# Designing a nanobody against a YlxR domain protein

An arginine on a helix, with a long side chain and a positively charged tip, is the landmark of this site on a YlxR domain-containing protein from unclassified Armatimonadota. The sequence shown may be just one domain of that protein.

Target sequence: MSEPVRRCVVCKTRRPQRELLRLRSHPQGKTLVWGHRGVGRSAYACPETCQAAMMEPARLARALKRPISPDEIPLTI

Starting nanobody: QVQLQESGGGLVQAGGSLRLSCAVSGSIVSIDDMDWYRQAPGKQRELVASLDDDGDIFYADSVKGRFTITRDNAKNTVYLQMNSLKPEDTAVYYCHASKLPPRYRDRVLHYWGQGTQVTVSS

This is the structural model for those sequences.
């Protein structure tokens, strides 16, 4: 079974989705949730090396195609 | 230290145009992302346009099709071309830049300009 390949929003490296952190946007709400389960547009980043930079509101807005308030961003995993 | 200086704001009639500039100065630093934010009185600061070093762009829905963000690397300057201006575009516009750290435990570096007033009269 092939695994999806995603692009890190920070370093642009393409990797299997399971190797990346996933920050998911709910389709209906303005909520961002960590994890690989659930539906919704997502931003992906390399663990440890890119996590801090992915938390930037403007970077998330580009990836998730909507404005992102700092209040939506989870503090930690 | 990196400094950001906005210019090009002012008073303009509805339907008019303005071009904002944000000059990046200081030490020679590779800046990864450049953004424009705005803040109207009594409102929260909002992202207007964002541009990364690969040319990936975001526009807020309220400005899409009217505003264009561009970057001139030779001049170390980012621009916001604002066409078909509306009274609702009245705000202080801020330039923001970020630099990604070389090591993954460092914090992202942030730089803000002082802001430039844009006033659109009807």
């Amino acid at each position: 079974m092939s695994e999806p390949v995603r692009r890190c929003v920070v370093c642009k490296t393409r990797r299997p989705q399971r190797e990346l952190l996933r920050l998911r946007s709910h389709p209906q709400g303005k909520t961002l949730v960590w994890g690989h389960r659930g539906v919704g547009r997502s931003a992906y980043a390399c663990p440890e090396t890119c996590q801090a930079a992915m938390m930037e509101p403007a970077r998330l807005a580009r990836a998730l195609k909507r404005p992102i308030s700092p209040d939506e961003i989870p503090l930690t995993i | 230290q990196v400094q950001l200086q906005e210019s090009g704001g002012g008073l303009v009639q509805a339907g008019g145009s303005l071009r904002l500039s944000c000059a990046v100065s200081g030490s020679i630093v590779s800046i990864d992302d450049m953004d424009w934010y705005r803040q109207a009185p009594g409102k929260q600061r909002e992202l207007v346009a964002s541009l990364d070093d690969d040319g990936d762009i975001f526009y807020a829905d309220s400005v899409k099709g009217r505003f264009t963000i561009t970057r001139d690397n030779a001049k170390n300057t980012v621009y916001l071309q604002m066409n078909s201006l509306k009274p609702e575009d009245t705000a202080v516009y801020y330039c923001h830049a970020s630099k990604l750290p070389p090591r993954y435990r460092d914090r992202v570096l942030h730089y803000w300009g002082q802001g430039t007033q844009v006033t659109v009269s009807s």

Both chains are numbered sequentially, without an antibody numbering scheme. Every structure and outcome here is computed, and none has been checked by experiment.

The landmark is the target's R62. In the starting model, the nanobody's D33 and D52 form salt bridges with it, S50 hydrogen-bonds to it and F58 lies against it. These come from the binding loops CDR1 and CDR2, while CDR3 reaches the target's V10, T49, A53 and E56. Each variant is compared with the current lead, the best design up to that point.

## F58L

Problem: What does F58L, which replaces an aromatic ring in CDR2 with a branched hydrocarbon, do to the starting design?

Solution: Predicted affinity is lower, and the substitution is dropped. F58 rests against the target's A61, R62, K65, R66 and P67, where a helix runs into a loop. With leucine, the complex cannot be modelled reliably. Arginine and lysine have long nonpolar stems, and a broad ring probably covers such a surface better.

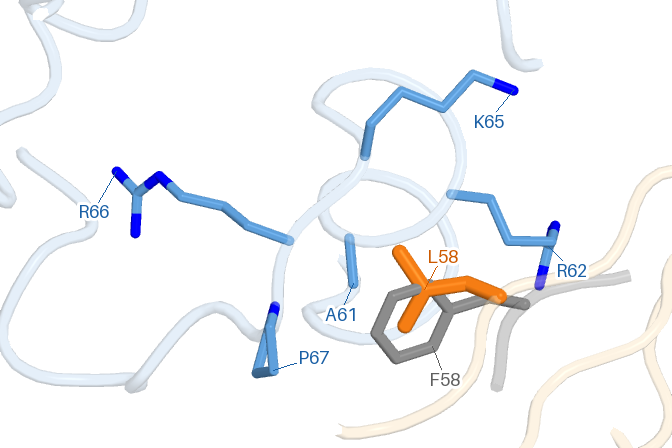
F58L beside the target's A61, R62, K65, R66 and P67, with the old side chain gray, the new one orange and target residues blue. Here and below, any dashes link polar atoms that lie close in one sampled model; only those that persist from model to model count as bonds in the text.

## F58K

Problem: How does a flexible, positively charged side chain fare at the same position, in F58K?

Solution: This variant also has lower predicted affinity and is set aside. No dependable binding geometry emerges. Lysine gives up the ring and would bring a positive charge near the target's R62, K65 and R66, either of which could be costly.

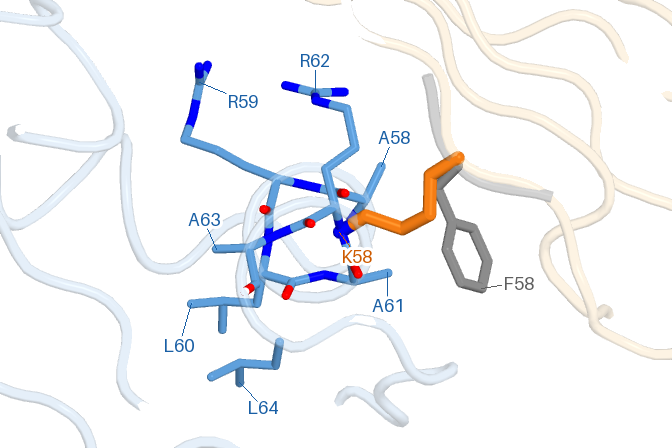
F58K laid onto the earlier design's pose, with target residues A58 through L64.

## S50K

Problem: What follows when S50K lengthens a small CDR2 residue and gives it a charge?

Solution: Predicted affinity falls, so serine stays. S50 sits against the target's R62 and hydrogen-bonds to it, whereas the lysine variant has no trustworthy placement. Crowding and repulsion from the arginine are both plausible causes.

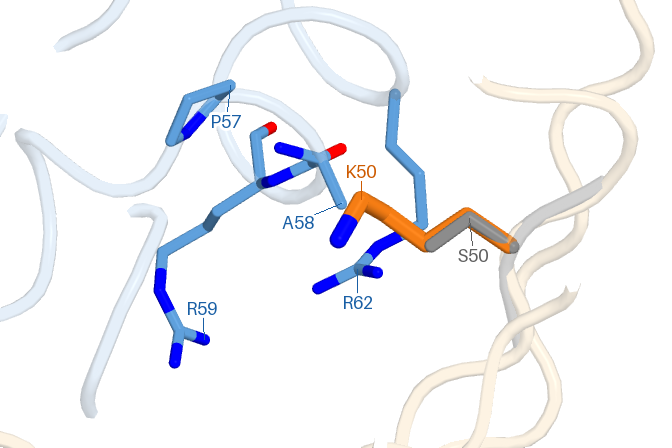
S50K laid onto the earlier design's pose, near the target's P57, A58, R59 and R62.

## S98T

Problem: S98T adds a methyl group in CDR3 and keeps the hydroxyl. Does it matter?

Solution: Predicted affinity is higher, and this variant becomes the current lead. Serine and threonine both only graze the target's R59, and the nanobody's H110 stops packing against the target's E56, so the contacts do not explain the gain. Threonine's branching may help to set the loop's shape.

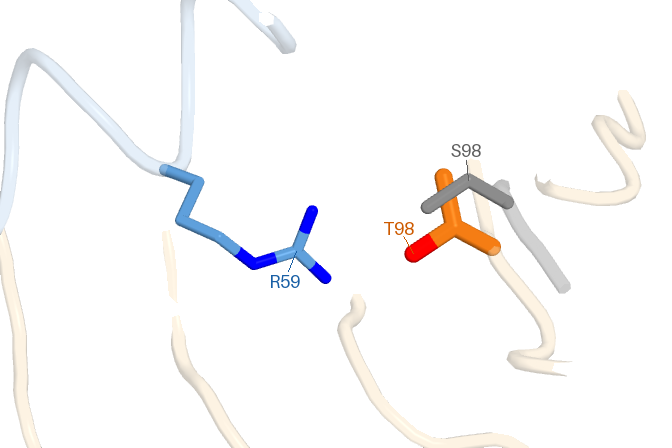
S98T beside the target's R59.

## Y104P

Problem: What is the effect of Y104P, which swaps a CDR3 tyrosine for compact, rigid proline?

Solution: Predicted affinity is about the same, and the lead keeps tyrosine. Y104 only brushes the target's T49 in this design, while proline settles against it. The tyrosine seems to contribute little here, so little is lost with it.

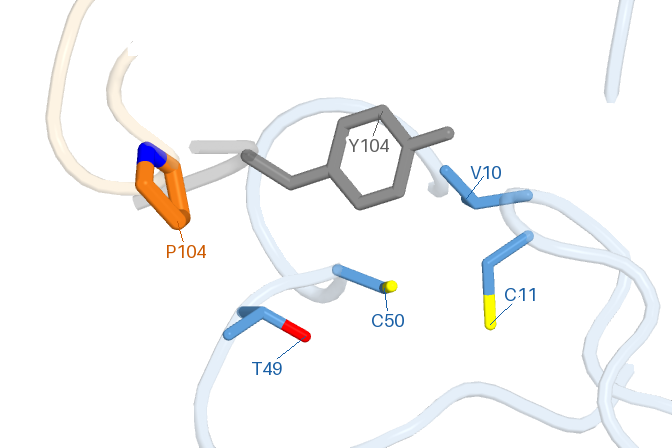
Y104P with the target's V10, C11, T49 and C50.

## F58L again

Problem: How does F58L behave in a nanobody that now carries T98?

Solution: Once more, predicted affinity drops and the substitution is discarded. The phenylalanine's packing along the target's A61, R62 and K65 to P67 again gives way to an uncertain complex. The change in CDR3 does not appear to compensate for losing the ring.

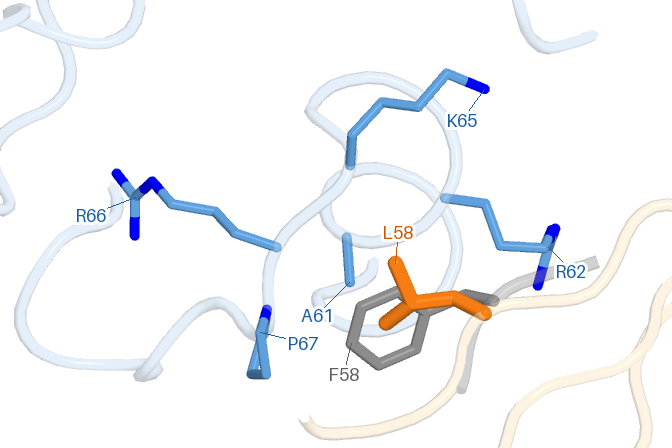
F58L in the T98 design, with the target's A61, R62, K65, R66 and P67.

## D54Y

Problem: What happens when D54Y trades a negative charge in CDR2 for an aromatic ring?

Solution: There is no clear change in predicted affinity, and D54 remains. Aspartate forms a salt bridge with the target's R7 and touches K12, both on strands. Tyrosine hydrogen-bonds to R7 and lies against both residues. The added packing may offset the lost charge pairing.

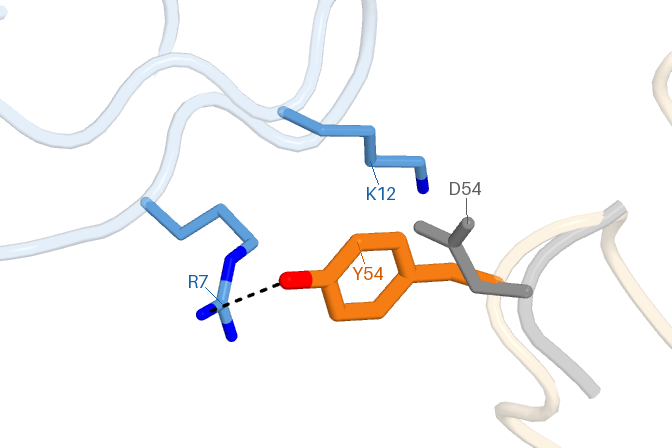
D54Y beside the target's R7 and K12.

## D33R

Problem: What comes of reversing a charge in CDR1 with D33R?

Solution: Predicted affinity is far lower, and the lead is unchanged. D33 forms salt bridges with the target's R59 and R62, but with arginine the model finds no convincing way to dock. A bulky positive side chain facing these arginines probably suffers from both its size and its charge.

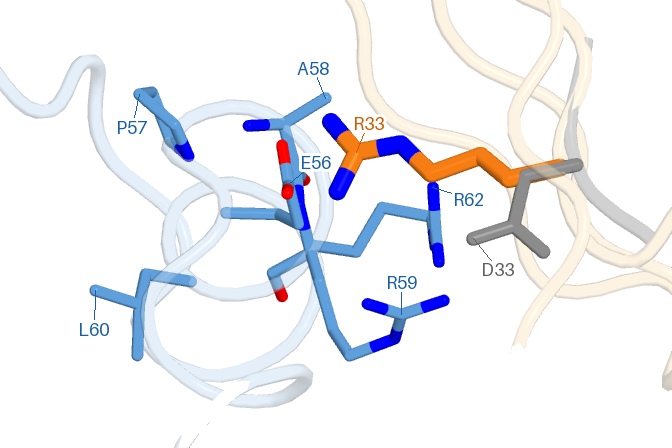
D33R laid onto the earlier design's pose, with the target's E56 through L60 and R62.

## R107G

Problem: R107G removes a CDR3 side chain altogether. How does the design respond?

Solution: Predicted affinity rises, making this variant the current lead. R107 has no lasting contact with the target, and glycine comes just within reach of the target's helical A52 and A53. Elsewhere, the nanobody's D54 gains a salt bridge with the target's K12. Glycine may let the loop settle closer, and shedding a positive charge may help against so basic a protein.

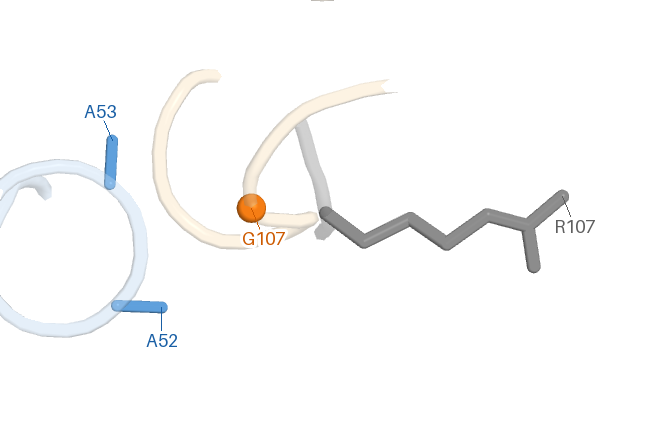
R107G near the target's A52 and A53.

## Y104E

Problem: With G107 in place, what does an acidic CDR3 residue do, in Y104E?

Solution: The variant has lower predicted affinity and is not kept. In the current lead, Y104 packs against the target's V10, C11 and C50. Glutamate touches T49 instead, and the backbone hydrogen bond between the nanobody's R105 and the target's T49 disappears. A charged group probably suits this nonpolar patch poorly. The earlier tolerance of proline came in a design where tyrosine was hardly engaged.

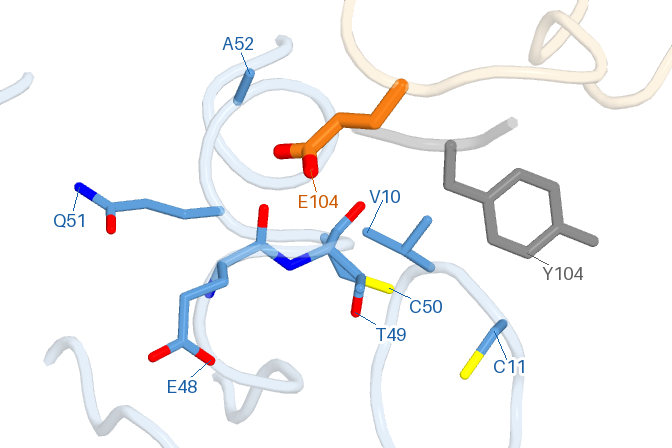
Y104E with the target's V10, C11 and E48 through A52.

## F58V

Problem: How does F58V, with a small branched side chain in CDR2, compare with the lead?

Solution: Predicted affinity goes down, and phenylalanine is retained. Valine still meets the target's A61, R62, K65 and R66 but no longer reaches P67. The nanobody's D52 also loses its salt bridge with the target's K12. Together with leucine and lysine, this suggests that the ring's breadth matters and hydrophobicity alone is insufficient.

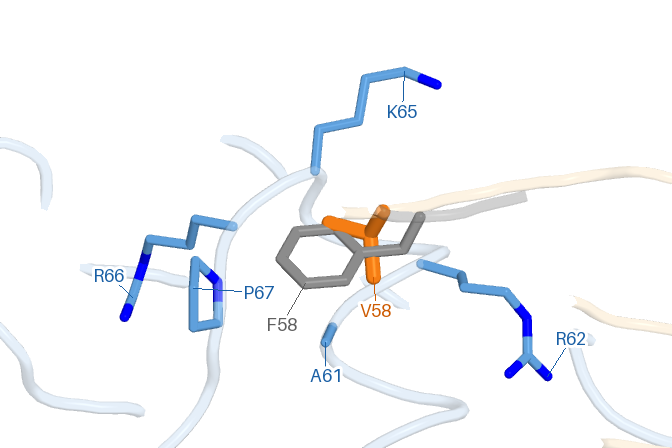
F58V against the target's A61, R62, K65, R66 and P67.

## I57T

Problem: What does I57T change by making the neighboring CDR2 residue smaller and more polar?

Solution: Predicted affinity holds roughly level, so the lead keeps isoleucine. I57 makes only glancing contact with the target's R62, and threonine is similarly marginal against R62 and K65. This position seems to lie at the fringe of the interface.

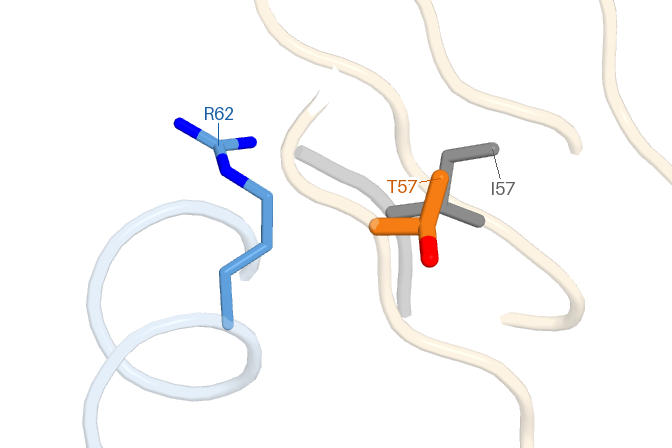
I57T near the target's R62.

## S50Y

Problem: S50Y keeps a hydroxyl in CDR2 but mounts it on a ring. What is the result?

Solution: A large fall in predicted affinity rules this variant out. Serine's hydrogen bond and close fit with the target's R62 give way to a complex with no reliable arrangement. Since both lysine and neutral tyrosine fare worse, limited room is the simplest inference.

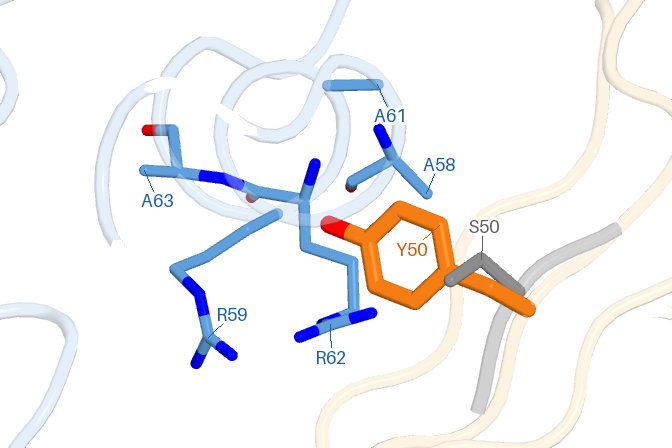
S50Y laid onto the earlier design's pose, with the target's A58, R59, A61, R62 and A63.

## D33Q

Problem: What happens when D33Q replaces a CDR1 acid with a slightly longer, neutral amide?

Solution: Predicted affinity is far higher, and the variant takes over as the current lead. The salt bridges from D33 to the target's R59 and R62 are gone. Q33 hydrogen-bonds to the target's E56 and R62 and packs against R62. The nanobody's D32 now pairs with R59, and its H110 packs against E56 again.

An amide can both donate and accept hydrogen bonds, which probably suits a spot between opposite charges better than aspartate or arginine does. With D32 taking over at R59, that arginine still has an acidic partner.

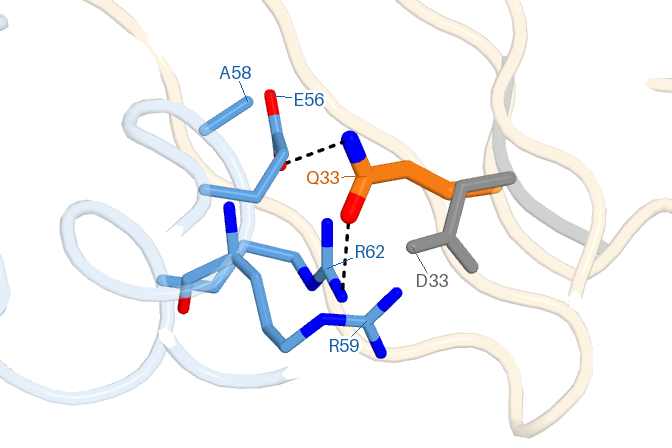
D33Q among the target's E56, A58, R59 and R62.

## D35Q

Problem: Two positions along in CDR1, what does the same exchange do, in D35Q?

Solution: Predicted affinity is much lower, and D35 stays. The aspartate lies near the target's E56, an apparently unfavorable pairing of like charges, while glutamine removes that pairing and packs against the target's A58. These contacts do not account for the loss. The longer side chain may disturb its neighbors, but that is conjecture.

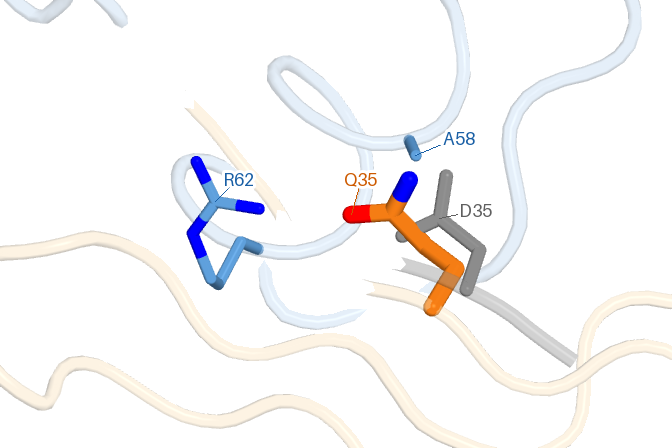
D35Q near the target's A58 and R62.

## Q33Y

Problem: How does the lead respond to Q33Y, which puts an aromatic side chain in CDR1?

Solution: Predicted affinity drops steeply, and glutamine is kept. Q33 links the target's E56 and R62 through hydrogen bonds, whereas the tyrosine variant yields no credible binding mode. Like arginine, tyrosine is probably too bulky here, and its rigid ring may misplace the hydroxyl.

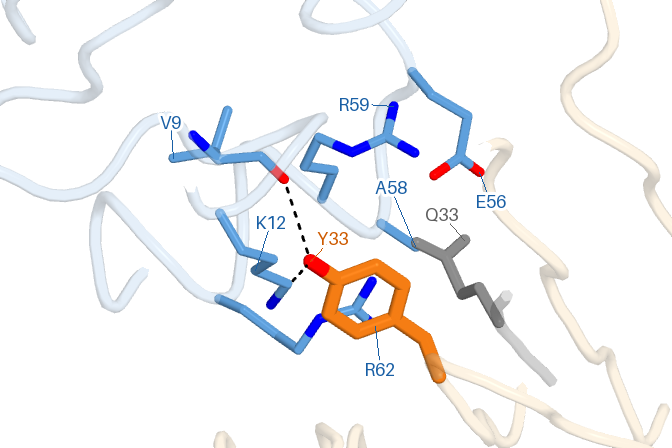
Q33Y laid onto the earlier design's pose, with the target's V9, K12, E56, A58, R59 and R62.

## What the predictions favor

The best design carries S98T, R107G and D33Q. Its predicted affinity is far higher than that of the starting nanobody, and its interface is modelled with confidence.

Final nanobody: QVQLQESGGGLVQAGGSLRLSCAVSGSIVSIDQMDWYRQAPGKQRELVASLDDDGDIFYADSVKGRFTITRDNAKNTVYLQMNSLKPEDTAVYYCHATKLPPRYRDGVLHYWGQGTQVTVSS

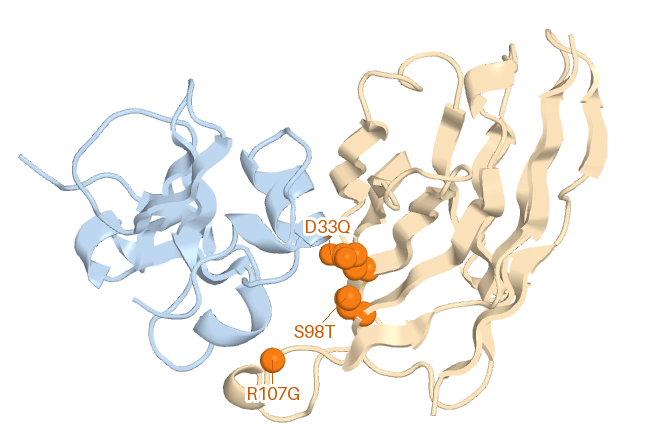
The final complex, with the target pale blue, the nanobody pale orange and the side chains that differ from the start as orange spheres.

The predictions favor a close fit around the target's R62. On the nanobody, that means a small residue at 50, a broad aromatic ring at 58 reaching the target's P67, and glutamine at 33 bridging the target's E56 and R62. Nanobody acids meet the surrounding positive charges, D32 with R59, D52 with K12 and R62, and D54 with R7 and K12, although tyrosine serves about equally at 54.

In CDR3, the models prefer threonine at 98 and glycine at 107, with Y104 covering the target's V10, C11 and C50. Position 57 tolerates either isoleucine or threonine.

The changes to avoid in the nanobody are bulky or positive side chains at 33 and 50, smaller aliphatic residues or lysine at 58, and glutamate at 104. The predictions also favor keeping D35 over glutamine, even though its charge looks misplaced beside the target's E56.